Q: The target is the PqqA binding protein from Acidocella, or possibly one domain of it: MRVTGETVPRLRRGVRRQFDKARDTAVLMAPERVVVLDEIADAIVTACDGQRNIADIVALLAARYQAPVEEIDGDVREFLEGLAESALVTL

The starting binder is a nanobody: QVQLQESGGGLVQAGGSLRLSCTTSGLSESIYMVSWFRQAPGEEREFVGAIRYSGTVIDYADSVKGRFTISRDNAKNTFYLQMNSLKTEDTAVYYCAATVAVDKDDGKLVFYWGQGTQVTVSS

A model of the two together, with the target as the first chain:
């Protein structure tokens, strides 16, 4: 699978972000499971609006968190590749 | 290196409007995105919004959506933050920042800050 800065990630059909009151945290809801999202993971999922490419997401999050762009780039790619392997996101 | 200079800050009454400018210099072709931030006294620096160098807005913070607009001029050297319906809680030093592409092929990005401009909203 080739992932570039121009790749537009999308949540797969039936997968959505919501706040889980029982867990008091954001989660990614899928037909057969729930994925708990920490602050950065939630920010990545929220940024996946079907229009932003990975370069957009990385730049936005690096700015918001005032973090090194290289670190954000690695975190975003690793997380989204993990979600794609779990069939939660298309890349 | 990319250099950023903010201007247009000042004193304005609540409900009023103000437009800030961020002038970029240096390697402007390598600028991927320009962002606005603000920092109130005693507070951490807060994201306001971001725009691609091409002029497409990427995001606004919830606290400013519908009141603030980010744009750029046709010459591509100046970015604007139009602030409408200002509130006293908008009082802060406003910063612009640039995200610059270091290597276009692999998408590596770096970040540069401006020096800030003061906005004071009086009641």

Where does it sit?

A: Mainly against the target's helical stretch from A55 to R64 and the neighbouring loops, numbering each chain sequentially. All structures and binding changes here are computed, with no measurement to confirm them.

Q: Taking that as the baseline, where does the D59P, F111W design land?

A: Below it, by prediction. Binder D59 forms salt bridges with target R52 and R64, which proline cannot do, and binder F111 rests on target A63. The new design has no reliable pose, so either replacement could be responsible.

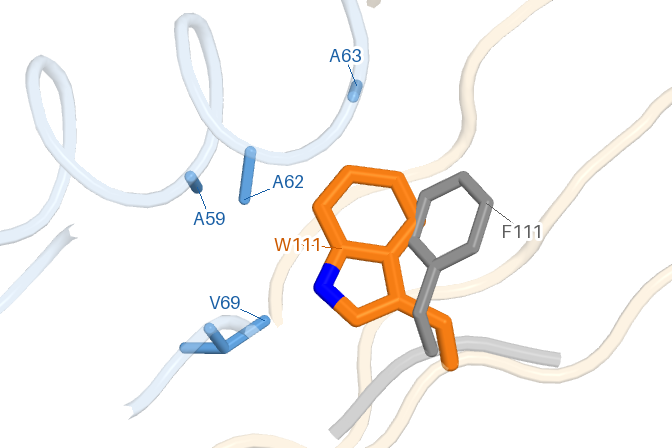
F111W is overlaid on the baseline pose, with the old side chain gray, the new one orange and target A59, A62, A63 and V69 blue. The close-ups each come from a single predicted structure, whose polar contacts are dashed; the discussion ignores those that don't recur across predictions.

Q: Would Y32R with V57Q be worth keeping?

A: Yes, predicted binding improves greatly, making this the baseline. In CDR1, tyrosine hydrogen-bonds to target D56, whereas arginine forms salt bridges with target E6 and D56 and hydrogen-bonds to N53. Positive charge plausibly suits that acidic patch, but binder Q57 also gains contact with target R52, so neither earns sole credit.

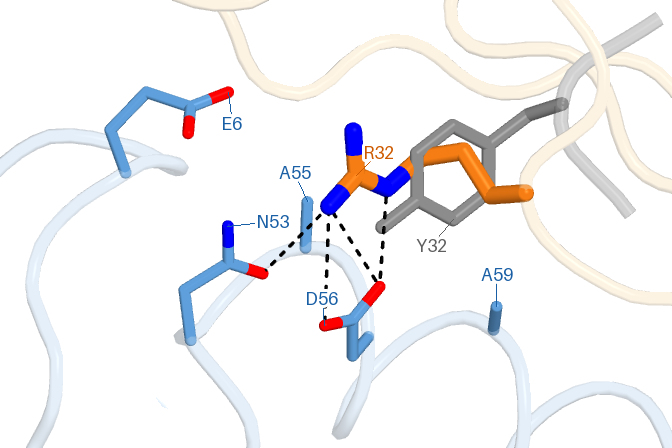
Y32R is shown with target E6, N53, A55 and D56.

Q: So if I introduce Q57F and D106R, does binding go down?

A: Yes, it is predicted to drop sharply. Phenylalanine extends position 57's contact from target R52 to Q51 and D56. Binder position 106 still grazes target R77, now with a like charge, which may hurt. These contacts hardly explain so large a loss.

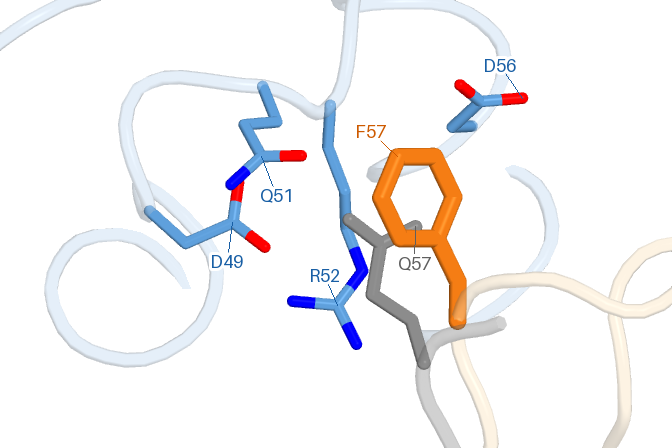
Q57F is shown with target D49, Q51, R52 and D56.

Q: Tell me whether the S35D, F111Y design gains or loses affinity.

A: It loses much of its predicted affinity, and its placement is uncertain. Binder S35 brushes target A63, while binder F111 covers target A62, A63 and V69. A charge or hydroxyl may be costly to bury against this nonpolar surface.

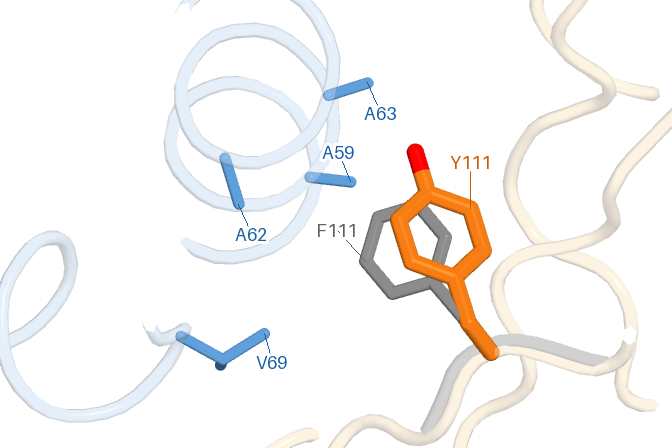
F111Y is overlaid on the baseline pose beside target A62, A63 and V69.

Q: Do T56D and G107E leave the target bound more firmly?

A: Yes, more firmly in the model, and both join the baseline. Binder position 56 gains only a faint contact with target Q51. In CDR3, glutamate makes a salt bridge to target R77 that glycine cannot, perhaps outweighing repulsion from nearby target D73.

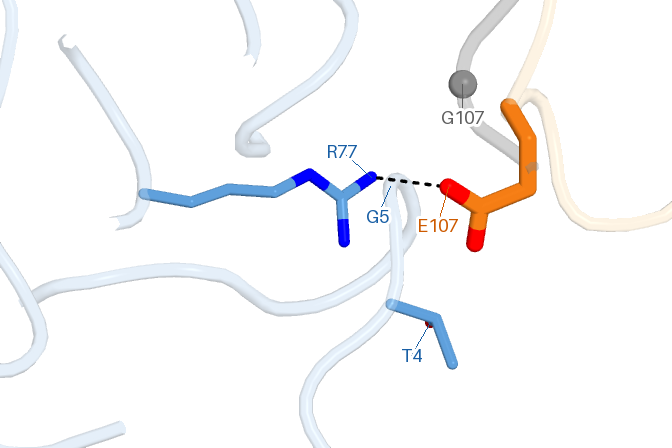
G107E is shown with target T4, G5 and R77.

Q: What is the net effect of D56L with D106T?

A: A predicted net loss. Binder D106 lies against target G5 and A55, though near the like-charged E6. Neither threonine there nor leucine at 56 holds a steady contact, so lost packing may be the cost.

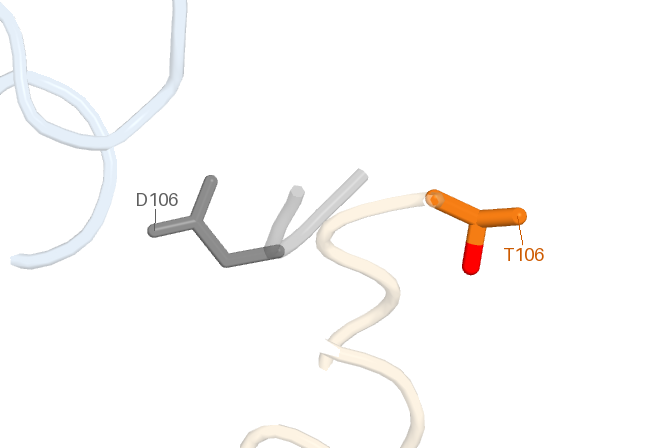
D106T is shown with the old binder overlaid on the new pose and no target residue close enough to draw.

Q: Where does R32S with D105Y land relative to the baseline?

A: Far below it, as computed, with no dependable pose. Tyrosine cannot keep binder D105's salt bridge to target R2. Serine removes a positive charge near target D56, although binder R32 makes only light contact in this baseline.

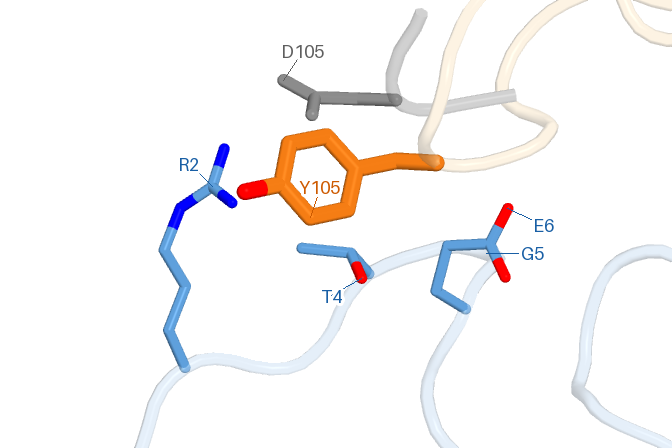
D105Y is overlaid on the baseline pose beside target R2, T4, G5 and E6.

Q: Would D106S and L109N be worth adopting?

A: No, predicted binding declines steeply. Binder L109 nestles among target A55, V58, A59 and V69; asparagine merely skims the last two, and binder F111 loses its packing too. Disrupting this hydrophobic patch probably outweighs serine's new hydrogen bond to target D73.

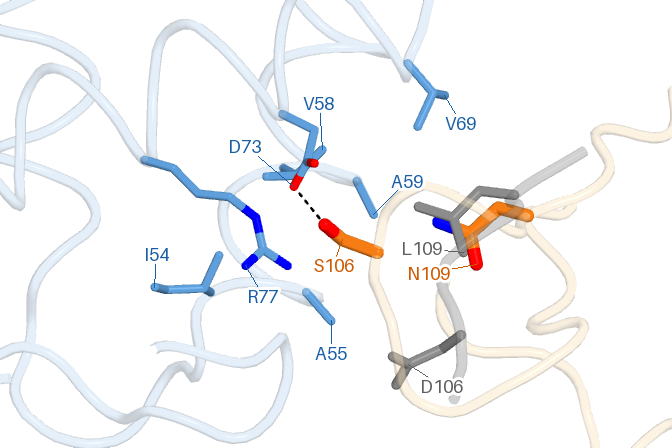
D106S and L109N are shown near target A55, V58, V69 and D73, with the old binder overlaid on the new pose.

Q: If I introduce D56G and D106Y, does binding go down?

A: No, it is predicted to go up, and this becomes the baseline. Tyrosine keeps the contacts with target G5 and A55 and lies against E6, plausibly replacing repulsion with packing. Glycine gives up a faint contact with target Q51, and its share is unknown.

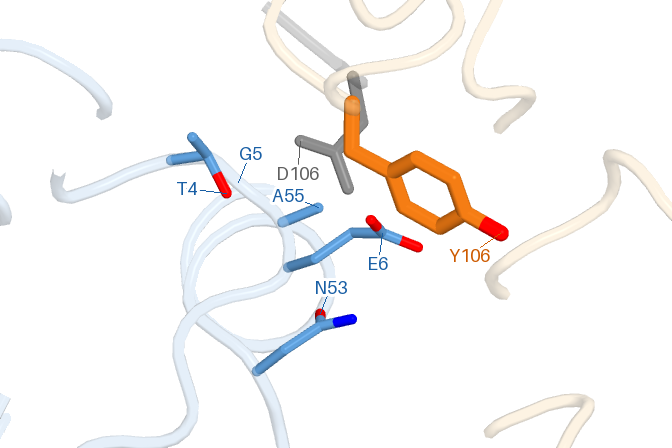
D106Y is shown with target G5, E6 and A55.

Q: Does the M33V, F111R design gain or lose affinity?

A: It loses heavily in the prediction. Valine keeps methionine's contacts with target A59 and L60. Arginine trades the ring's packing for hydrogen bonds to the backbone of target A62 and A67, apparently a poor exchange. The pose shifts, and binder D59 loses its salt bridge to target R52.

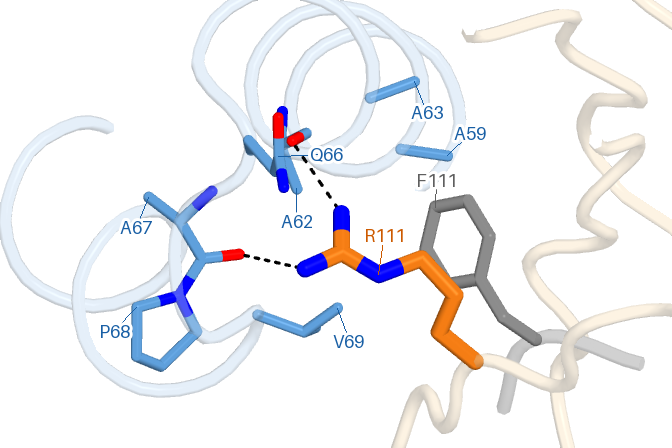
F111R is shown with target A62, A63, A67 and V69.

Q: I'm curious whether R52K and Q57D hold the target more firmly.

A: No, far less firmly, as modelled. Binder R52 lies along target Q51, R52 and D56, hydrogen-bonding to the Q51 backbone and pairing with D56's charge. Lysine keeps only the salt bridge. Aspartate loses glutamine's contact with target R52 and sits near target D49, which likely repels it.

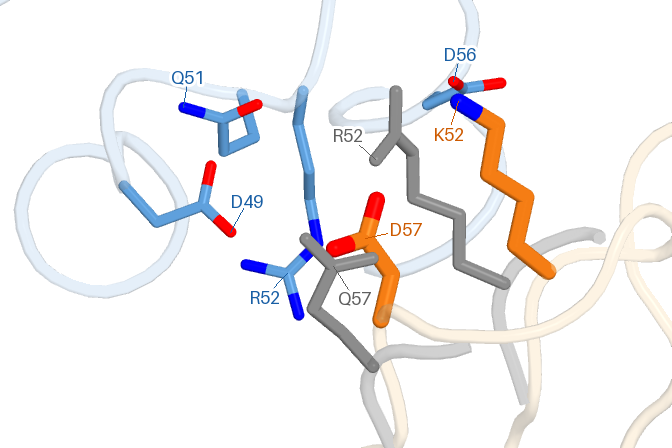
R52K and Q57D are shown with target D49, Q51, R52 and D56.

Q: What is the net effect of A50L with R52Y?

A: A large predicted loss, leaving the pose unresolved. Tyrosine lacks the charge to pair with target D56, and leucine may crowd a spot where binder A50 just reaches target L60.

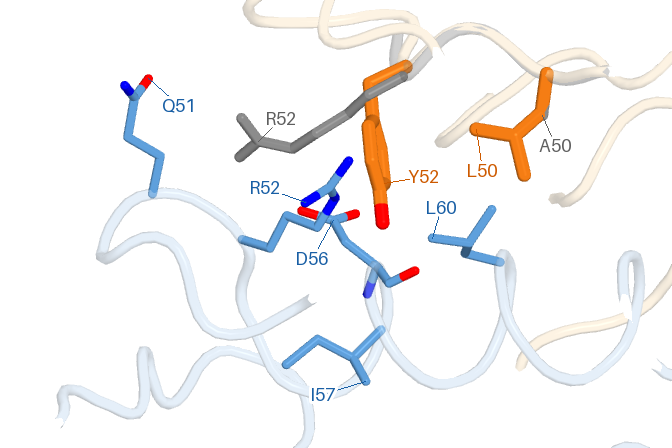
A50L and R52Y are overlaid on the baseline pose beside target Q51, D56 and L60.

Q: Where does the L109V, F111Y design land?

A: Far below the baseline in predicted binding, without a trustworthy pose. The original side chains together cover target A55, V58, A59, A62, A63 and V69. Valine's shorter reach or tyrosine's hydroxyl could spoil that fit.

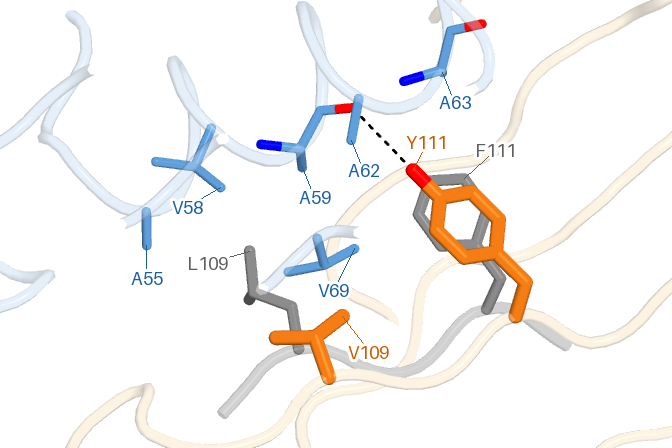
L109V and F111Y are shown with target A55, V58, A59, A62, A63 and V69.

Q: Would Q57R with D105Q be worth keeping?

A: No, computed binding declines greatly. Arginine still contacts target R52 but sets positive charge against positive. Glutamine at 105 keeps the backbone hydrogen bond with target G5 and loses the salt bridge to target R2. Both could contribute.

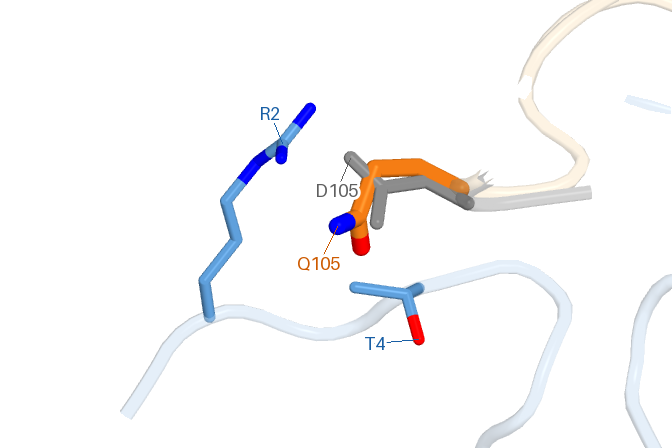
D105Q is shown with target R2 and T4.

Q: So with R52K and D105N, does binding go down?

A: Yes, it is expected to drop. Lysine keeps the bonds to target Q51 and D56 but lacks arginine's packing. Asparagine retains the backbone bond with target G5 without the salt bridge to target R2. Even conservative replacements seem to shed useful contacts here.

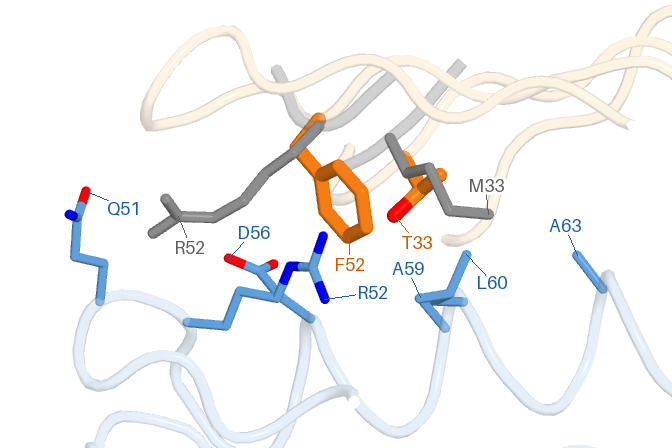
R52F and M33T are shown with target D56, A59 and L60.

Q: Stepping back, does M33T with R52F gain or lose affinity against that same baseline?

A: It loses a great deal of predicted affinity. Methionine rests on target A59 and L60, while threonine scarcely reaches A59. Phenylalanine meets target D56 and L60 but forfeits arginine's salt bridge and hydrogen bond, and its packing apparently cannot compensate.

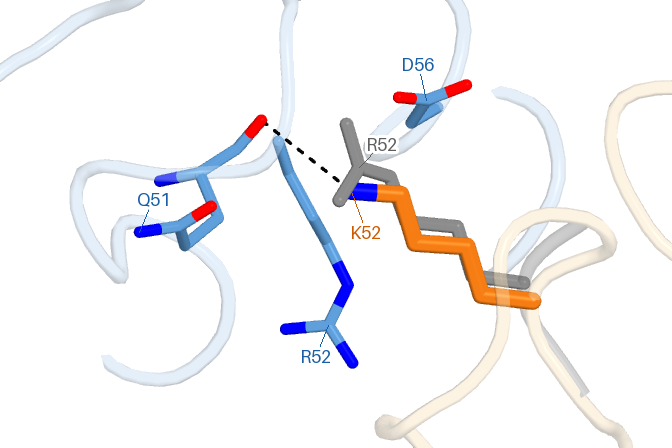
R52K is shown with target Q51, R52 and D56.

Q: Do D105F and Y106F leave the target bound more firmly?

A: No, less firmly by prediction. Binder F106 keeps tyrosine's contacts with target G5, E6 and A55. Binder F105 keeps its backbone bond but loses the salt bridge to target R2, the likelier cause.

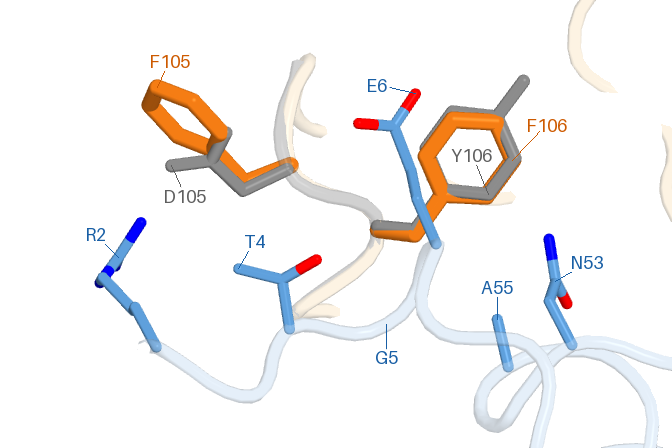
D105F and Y106F are shown with target R2, G5, E6 and A55.

Q: What is the net effect of D105E with Y106D?

A: Essentially none is predicted, so the baseline stays. Glutamate preserves the salt bridge to target R2 and adds contact with T4. Aspartate keeps position 106's packing and hydrogen-bonds to target N53, but returns negative charge beside target E6. These effects may cancel.

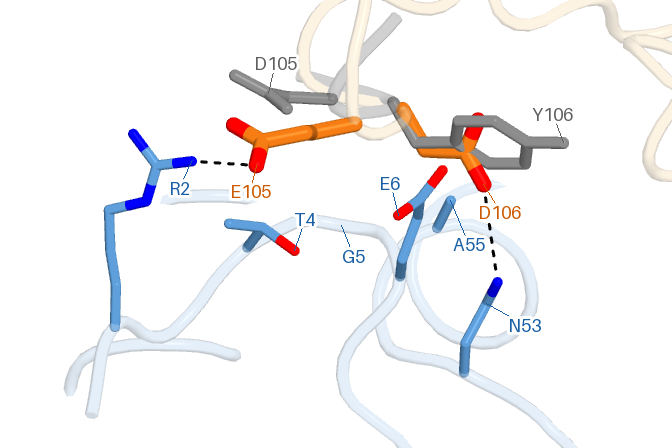
D105E and Y106D are shown with target R2, T4, E6 and N53.

Q: Which design is best overall?

A: The one carrying Y32R, T56G, V57Q, D106Y and G107E, predicted to bind far better than the start: QVQLQESGGGLVQAGGSLRLSCTTSGLSESIRMVSWFRQAPGEEREFVGAIRYSGGQIDYADSVKGRFTISRDNAKNTFYLQMNSLKTEDTAVYYCAATVAVDKDYEKLVFYWGQGTQVTVSS

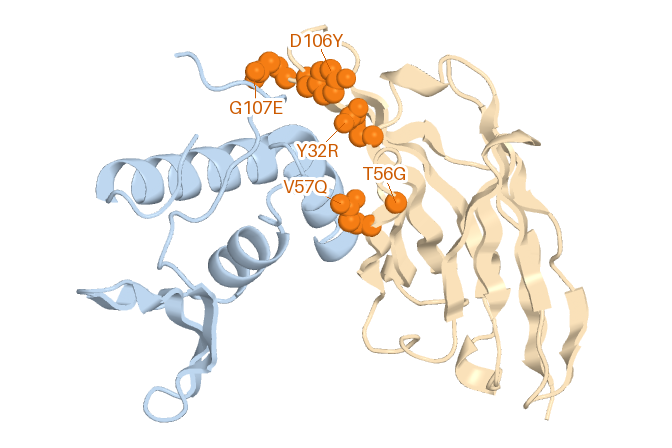
The whole final complex shows the target in pale blue, the binder in pale orange and side chains that differ from the start as orange spheres.

Q: What does this target want from a binder?

A: The predictions favor a hydrophobic centre ringed by complementary charges. Binder M33, L109 and F111 cover the target's alanine-rich helix and V69. Around them, binder arginines at 32 and 52 pair with target D56, and acidic side chains at binder 59, 105 and 107 meet target R52, R2 and R77 respectively. Neutral glutamine at binder 57 and tyrosine at 106 complete the favored set.

The predictions argue against adding polarity at binder 109 or 111, replacing arginine at 52, putting a charge at 57, or removing the charge at 105. Because the replacements come in pairs, each of these preferences remains an inference.